# Fitting an antibody to a four-helix bundle

An asparagine near the end of a helix sits at the centre of this binding site, with loops from both antibody chains gathered around it. It belongs to the target, a four-helix bundle protein from a Verrucomicrobiota bacterium. All structures and binding changes here are computed, not measured.

Target: MKTKGTATALLGGLMEPLGRCLTTASAREILAVRADDSSRRRVEELADKCNSGTLSPEERAEYQLWVEVGDCVALLQAKARRYLADQPAA

Starting antibody Fv: VH: EVKLVESGGGLVQPGGSRKLSCAASGFTFSKYGMAWVRQAPGKGPEWVAFINKDGSVKYYADTVTGRFTISRENAKNTLYLEMSSLRSEDTAMYYCARLSTSPRIPAGIDYWGQGTSVTVSS VL: DVVMTQTPLSLPVSLGDQASISCRSSQSFSASDANLYLHWYLQKPGQSPKLLIYKASSRLSGVPDRFSGSGSGTDFTLKISRVEAEDLGVYFCSQGLQYPRTFGGGTKLEIK

Structure prediction before any mutation:
């Protein structure tokens, strides 16, 4: 079965090995990951154009890349949350 | 808490007019594209009109073009739908809808209001 | 216009049953963005619609894992593994790829 987005599919295949690299400290840092202000502003502009139906073909490709990046970060953060939930009470 | 509250519906004669309002709170209204979506009894929703965050882009369904006008007042956190030349097929629940700005939900409605009913009957 | 066709129109079930709802688009979405613009909404009795599933298969926060979405191209499916009373209502798919943006006609999930 094929998944959507080549980058997301590749990261999905790596999630178990990457999860094994986690520590309590690194898991917390991963959960704190946020896009910088300029990236957030760009994504908001693209979202407005998407909702308006005014994305150029280049902008639509850029927006799809942001969707894929967001999915990858969410997947990694889900692994980090699971790691922290599985840790003994400290 | 995101809150969208529609008002202005009611019973109206064919050929009549109505102006619907949607009061928005709990979010920065001026950052979001907004829509009116209607739902006739027993039917699926129908996209009626869209307006982008600063009002520079508008879209209307063919079924309402020339009869309905979408507008917004960002300073008042309010979305409007002016309806004229109303017909019986315009009878529906009218929902205020917020378009998501998340790239995870492209062109998706992430919040709907409670709706206001418009009944066009002679 | 992209027509979204849902089947069945009515789906009577007993609590605990599995339910399966189909949504078909009249045009094929490209593989690169087909699922991105396919969303599912639930309208419980007496309520407005609420977003349930986005990008064909992703659950909104707070949606139980008994809901699963799948599909690509023109054919999309929403499944509920064990129906509970709170799941009853009308389910709508939607496409947001192009104007006019459109919804399916709905599938009413109701007690047998």
């Amino acid at each position: 079965m094929k998944t959507k987005g080549t980058a997301t599919a590749l990261l999905g295949g790596l999630m178990e090995p990457l999860g094994r690299c986690l520590t309590t400290a690194s898991a917390r840092e991963i959960l704190a990951v946020r896009a910088d202000d300029s990236s957030r502003r760009r994504v908001e502009e693209l979202a407005d154009k998407c909702n308006s139906g005014t994305l150029s073909p280049e902008e639509r490709a850029e927006y799809q890349l942001w969707v894929e990046v967001g999915d990858c970060v969410a997947l990694l953060q889900a692994k980090a949350r699971r790691y922290l939930a599985d840790q003994p009470a400290a | 808490e995101v809150k969208l509250v529609e008002s202005g519906g009611g019973l109206v004669q064919p050929g009549g007019s109505r102006k619907l309002s949607c009061a928005a709170s709990g979010f920065t209204f001026s950052k979001y594209g907004m829509a009116w979506v209607r739902q006739a009894p027993g039917k699926g929703p129908e996209w009626v009109a869209f307006i982008n965050k600063d009002g520079s882009v508008k879209y209307y369904a063919d079924t309402v073009t020339g009869r309905f006008t979408i507008s917004r007042e960002n300073a008042k956190n309010t979305l409007y739908l002016e309806m004229s030349s109303l017909r019986s097929e315009d009878t529906a629940m009218y929902y205020c809808a917020r378009l998501s700005t998340s790239p995870r939900i492209p062109a998706g409605i992430d919040y709907w209001g409670q709706g206001t009913s418009v009944t066009v009957s002679s | 216009d992209v027509v979204m066709t849902q089947t069945p129109l009515s789906l009577p079930v007993s609590l605990g049953d599995q339910a399966s709802i189909s949504c078909r688009s009249s045009q094929s979405f490209s593989a690169s963005d087909a699922n991105l613009y396919l969303h599912w909404y639930l309208q419980k009795p007496g309520q407005s619609p609420k977003l349930l599933i986005y990008k064909a298969s992703s659950r909104l926060s707070g949606v139980p894992d008994r809901f699963s979405g799948s599909g690509s191209g023109t054919d999309f499916t929403l499944k509920i593994s064990r129906v509970e009373a709170e799941d009853l209502g009308v389910y709508f798919c939607s496409q947001g790829l192009q104007y006019p943006r459109t919804f399916g006609g709905g599938t009413k999930l109701e007690i047998k």

That asparagine is target N51. Numbering runs sequentially along each chain. Antibody residues are marked heavy or light, and unmarked residues are the target's. Each round modifies the baseline, the best design so far.

## Round 1: Heavy S100Y/P106Y, light L36Y

Heavy S100 makes a backbone hydrogen bond to N51, heavy P106 grazes C50 and Y63, and light L36 rests against Q64 and V67. With tyrosine at all three, predicted affinity falls sharply. No reliable pose emerges, though the added bulk may crowd the interface.

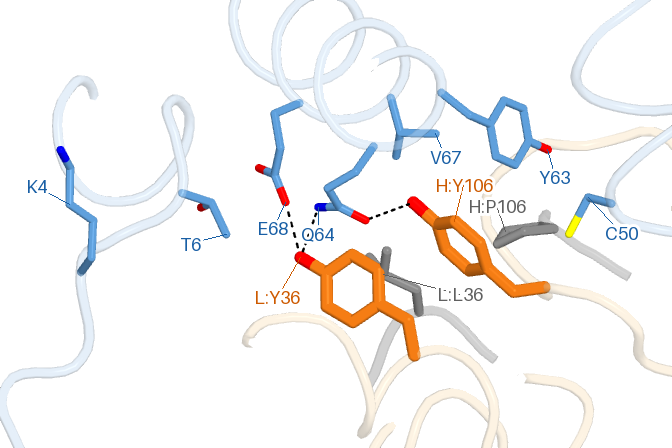
Heavy P106Y and light L36Y near C50, Y63 and V67, with old side chains gray, new ones orange and target residues blue. Dashes in these pictures mark polar contacts in a single prediction; the text follows the consensus of the predictions, so the two can differ.

## Round 2: Heavy N52Y, light L36Y/Y99F

Heavy N52 skims D48 and S52, light L36 meets Q64 and V67, and light Y99 touches G53 and hydrogen-bonds to N51's backbone. The variant ranks lower. Heavy Y52 leans on D48 and light Y36 hydrogen-bonds to E68, but light F99 lacks the hydroxyl that reached N51, one possible cost.

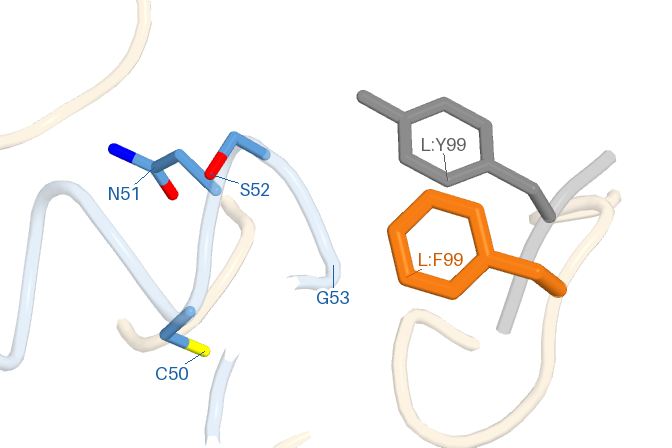
Light Y99F beside N51, S52 and G53.

## Round 3: Heavy L99S/T101Y, light L36D

Heavy L99 lies against N51, heavy T101 brushes A47, and light L36 covers Q64 and V67. The predicted effect is negative. The pose is uncertain, but replacing both leucines with polar residues plausibly sacrifices packing.

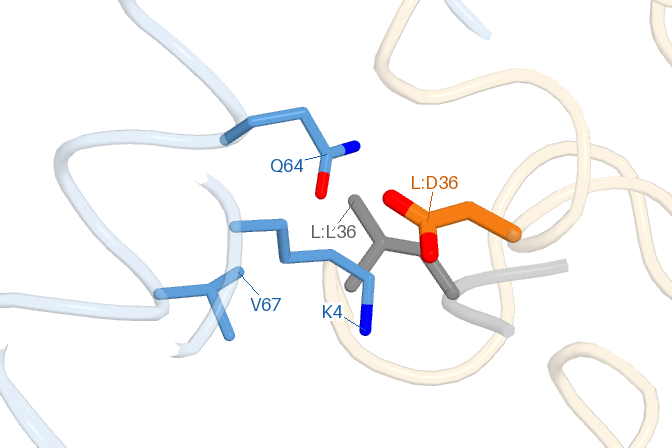
Light L36D near K4, Q64 and V67.

## Round 4: Heavy N52V/K53L, light D33N

Heavy N52 lightly touches D48 and S52, heavy K53 contacts D48, and light D33 forms a salt bridge with R60. This design ranks far lower. There is no dependable pose to explain why, although removing positive charge beside acidic D48 may contribute.

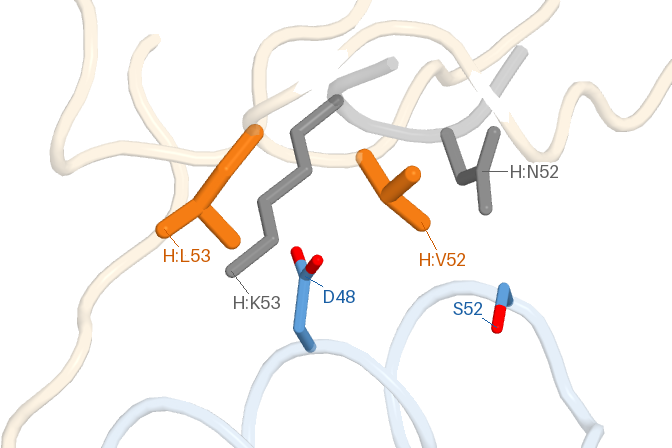
Heavy N52V/K53L beside D48 and S52.

## Round 5: Light D33Q

Neutral glutamine replaces the CDR-L1 aspartate paired with R60. Predicted affinity rises, and light D33Q enters the baseline. The glutamine only grazes R60 and Q64, while light Y37 gains a hydrogen bond to R60. Breaking the salt bridge may free that arginine for a more favorable arrangement.

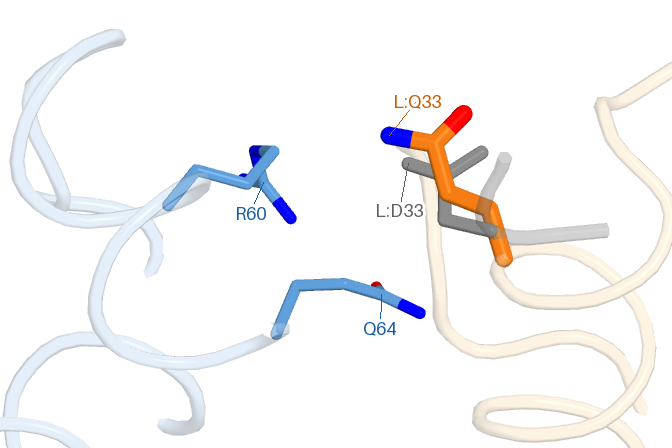
Light D33Q next to R60 and Q64.

## Round 6: Heavy A107N, light Y37F/Y99N

Heavy A107 and light Y99 hydrogen-bond to N51, while light Y37 contacts C50 and bonds to R60. The ranking hardly moves, so the baseline stays. Heavy N107 keeps its bond, which runs through the backbone. Both tyrosine bonds disappear, suggesting they are dispensable or their loss is offset.

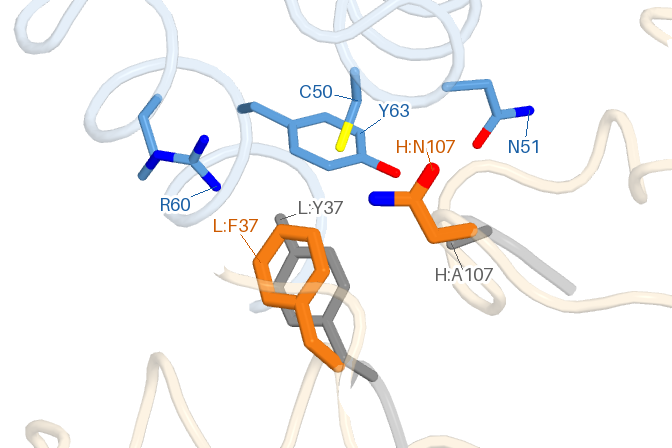
Light Y37F and heavy A107N around C50, N51 and R60.

## Round 7: Heavy L99V/R104K, light N35H

Heavy L99 touches N51, heavy R104 forms a salt bridge with D71, and light N35 has no consistent partner. The set is predicted to destabilize the complex severely. Heavy V99 still meets N51 and light H35 reaches K4, but heavy K104 misses D71, and heavy P103 and P106 lose contacts with Y63. A loosened CDR-H3 is a plausible cause.

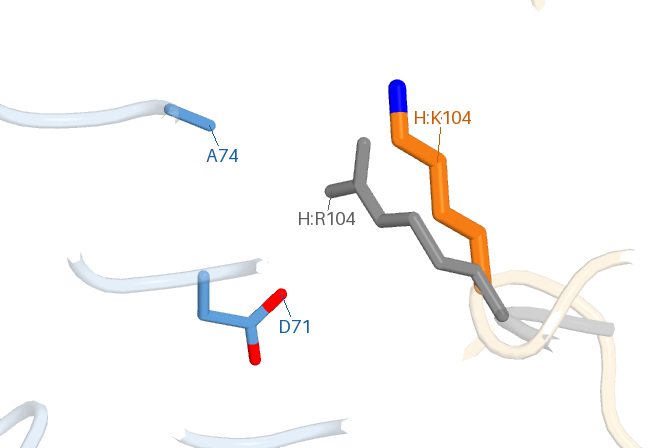
Heavy R104K near D71 and A74.

## Round 8: Heavy P103L

In CDR-H3, heavy P103 sits against V43 and makes a backbone hydrogen bond to Y63. Leucine leaves predicted affinity essentially unchanged and is not kept. It preserves the bond and spreads across V43, L46, A47, Y63 and W66. Losing proline's rigidity may cancel the extra hydrophobic contact.

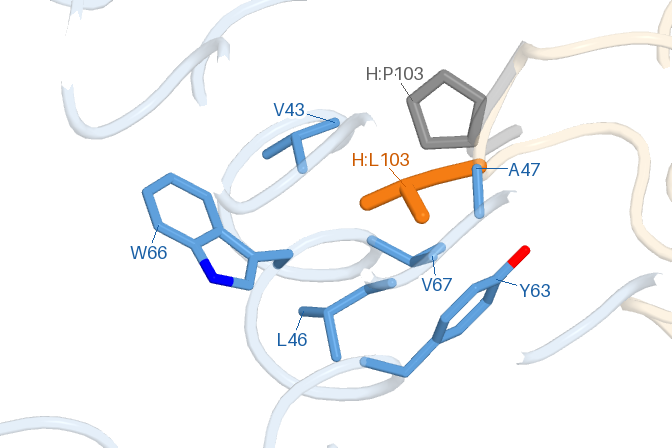
Heavy P103L among V43, L46, Y63 and W66.

## Round 9: Heavy V57K/P103L, light G96A

The same leucine returns alongside substitutions at heavy V57, which touches S52 and T54, and light G96, which has no lasting contact. The predicted effect is neutral, leaving the baseline in place. Heavy L103 covers the same patch, heavy K57 only skims S52 and T54, and light A96 finds no partner.

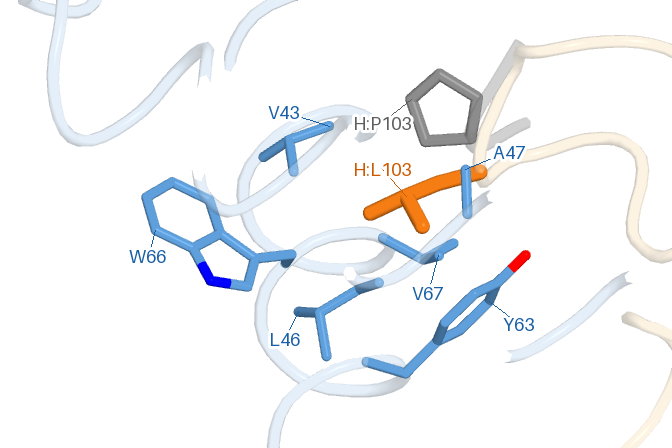
Heavy P103L facing V43, A47, Y63 and W66.

## Round 10: Heavy N52R/P103F, light K55R

Heavy N52 brushes S52, heavy P103 meets V43 and Y63, and light K55 pairs with D71. The combination ranks higher and becomes the baseline.

Heavy R52 takes over a salt bridge to D48 from heavy K53. Heavy F103 lays its ring against V43, Y63, W66 and V67, and light R55 adds V67 while holding D71. Charge pairing and aromatic packing both suit this surface, but their contributions cannot be separated.

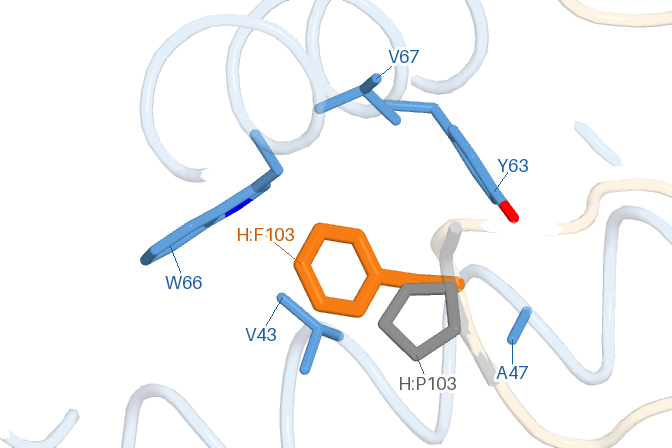
Heavy P103F with V43, Y63, W66 and V67.

## Round 11: Heavy V57Y, light Q33L/N35L

Heavy V57 contacts S52, light Q33 now hydrogen-bonds to Q64, and light N35 lacks a stable partner. Predicted affinity holds level, and nothing carries forward. Heavy Y57 adds T54, light L33 trades its bond for contact with R60, and light L35 reaches T3. Such peripheral packing may be worth little.

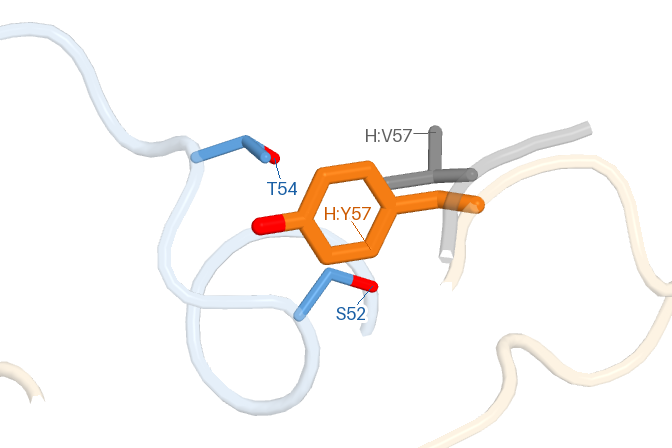
Heavy V57Y beside S52 and T54.

## Round 12: Heavy R52Y/G108A, light R55K

Heavy R52 pairs with D48, heavy G108 grazes N51, and light R55 engages V67 and D71. Predicted affinity falls. Heavy Y52 hydrogen-bonds to D48 as heavy K53 resumes the salt bridge, light K55 loses V67, and heavy A108 makes no regular contact. The arginines may fit better, though the alanine could also be responsible.

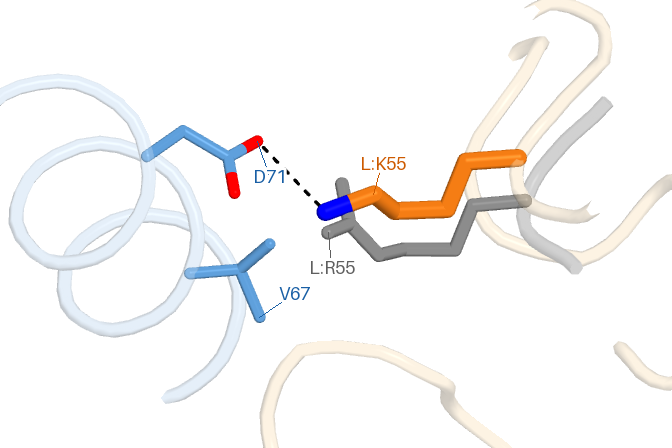
Light R55K near V67 and D71.

## Round 13: Light S58N

Light S58, in CDR-L2, has no persistent contact with the target. The variant ranks alongside the baseline and is set aside. Asparagine finds no partner either, probably because the position is too distant.

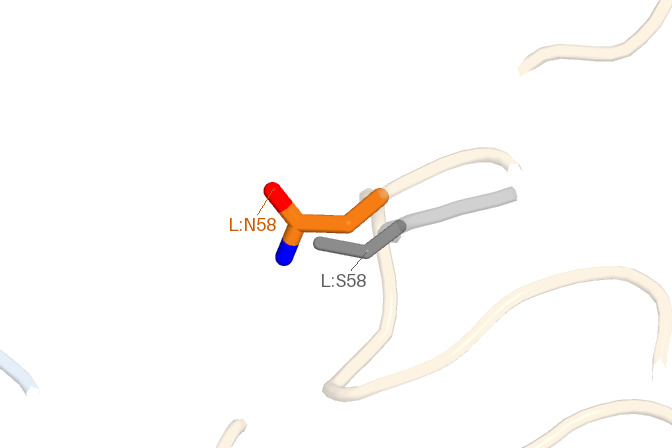
Light S58N, with no target residue close enough to draw.

## Round 14: Heavy S102N/R104K, light R55Y

Heavy S102 skims A47 and Y63, while heavy R104 and light R55 both form salt bridges with D71. These substitutions are predicted to stabilize the complex, and all join the baseline.

Heavy K104 keeps the bridge and touches G70. Light Y55 hydrogen-bonds to D71 and nestles against it, K4 and V67, while heavy N102 disengages. D71 may prefer one charged and one neutral partner. The same lysine misses D71 in round 7, so its value seems to depend on its neighbors.

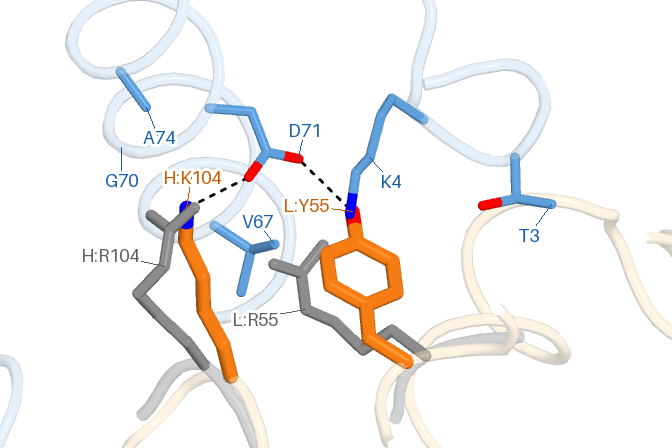
Heavy R104K and light R55Y around K4, V67, G70 and D71.

## Round 15: Heavy S100T, light Y37D/Y99K

Heavy S100 bonds to N51, light Y37 engages C50 and R60, and light Y99 rests on G53. The predicted effect is strongly negative. With no trustworthy pose, the cause is unclear, but swapping rings for charges may disrupt the pocket around N51.

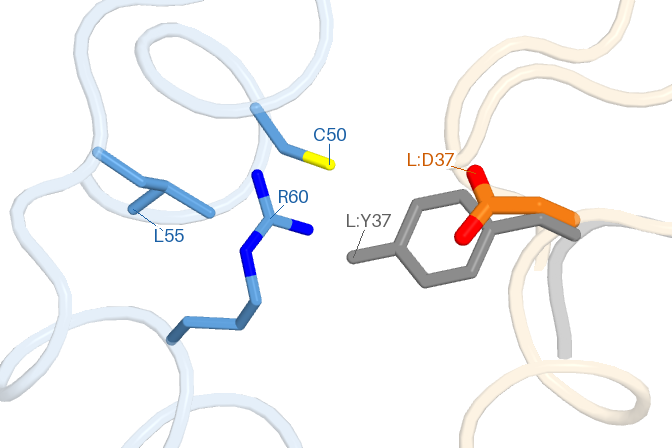
Light Y37D laid onto the earlier design's pose, near C50, L55 and R60.

## Round 16: Light L36R/Y55F/A56G

Light L36 lies against Y63 and V67, light Y55 meets K4, V67 and D71, and light A56 touches T3. Predicted affinity falls steeply. Light R36 and F55 retain only V67, and light G56 lets go of T3. The missing hydroxyl, reduced packing and a charge beside hydrophobic residues could each contribute.

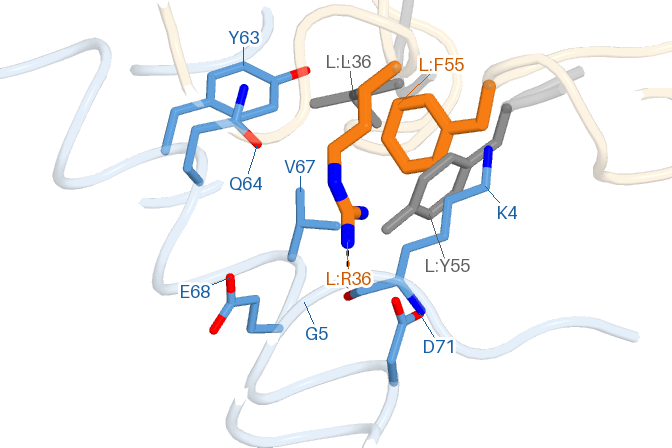
Light L36R/Y55F near K4, Y63, V67 and D71.

## Round 17: Heavy P106I

Heavy P106 makes only glancing contact with C50, N51 and Y63. With isoleucine, the design ranks far lower. The new side chain presses against C50 and Y63, while light Y37 loses C50 and light L36 loses Y63. Proline probably shapes CDR-H3 and leaves room for these neighbors, which also fits the result with tyrosine in round 1.

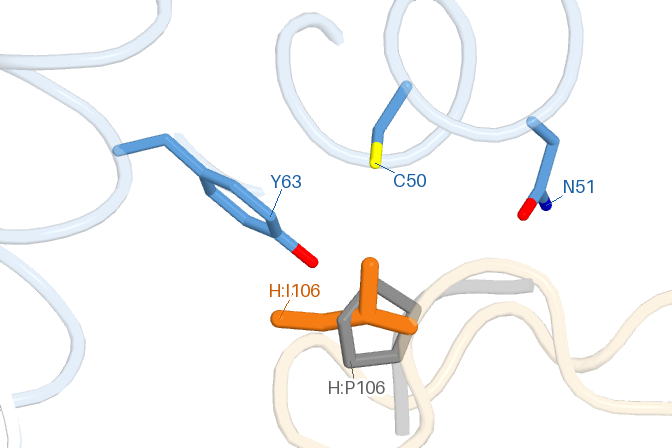
Heavy P106I beside C50, N51 and Y63.

## What this target wants

The best design comes from round 14 and ranks far higher than the start. It carries heavy N52R/S102N/P103F/R104K and light D33Q/K55Y.

Final design: VH: EVKLVESGGGLVQPGGSRKLSCAASGFTFSKYGMAWVRQAPGKGPEWVAFIRKDGSVKYYADTVTGRFTISRENAKNTLYLEMSSLRSEDTAMYYCARLSTNFKIPAGIDYWGQGTSVTVSS VL: DVVMTQTPLSLPVSLGDQASISCRSSQSFSASQANLYLHWYLQKPGQSPKLLIYYASSRLSGVPDRFSGSGSGTDFTLKISRVEAEDLGVYFCSQGLQYPRTFGGGTKLEIK

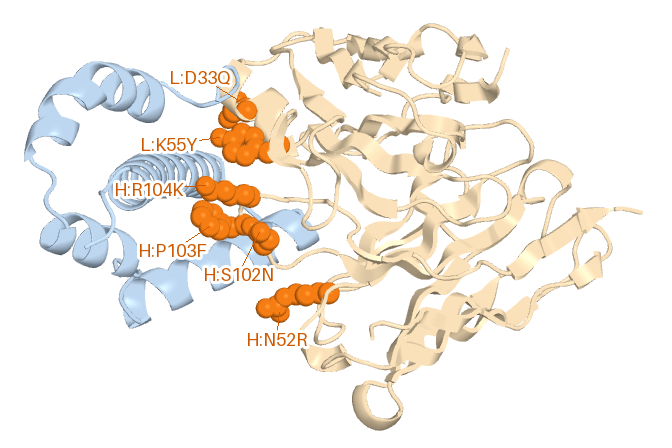
The final complex, with the target pale blue, the binder pale orange and side chains that differ from the start as orange spheres.

The predictions favor keeping N51 enclosed, with packing from heavy F50 and L99, backbone bonds from heavy S100 and A107, and light R101 bonding to the target's backbone. They favor an aromatic ring at heavy 103 against V43, Y63, W66 and V67, with leucine nearby at light 36. The target's acids are matched by arginine at heavy 52 for D48, and by lysine at heavy 104 with tyrosine at light 55 for D71. These preferences rest on modelled contacts and grouped substitutions.

Single substitutions give clearer predictions: glutamine over aspartate at light 33, and proline over isoleucine at heavy 106. Overall, the predictions argue against bulk at heavy 106, charges at light 36 or 37, and stripping positive charge from around D48. Extra contact alone is no guarantee of higher predicted affinity, especially when it displaces a neighbor.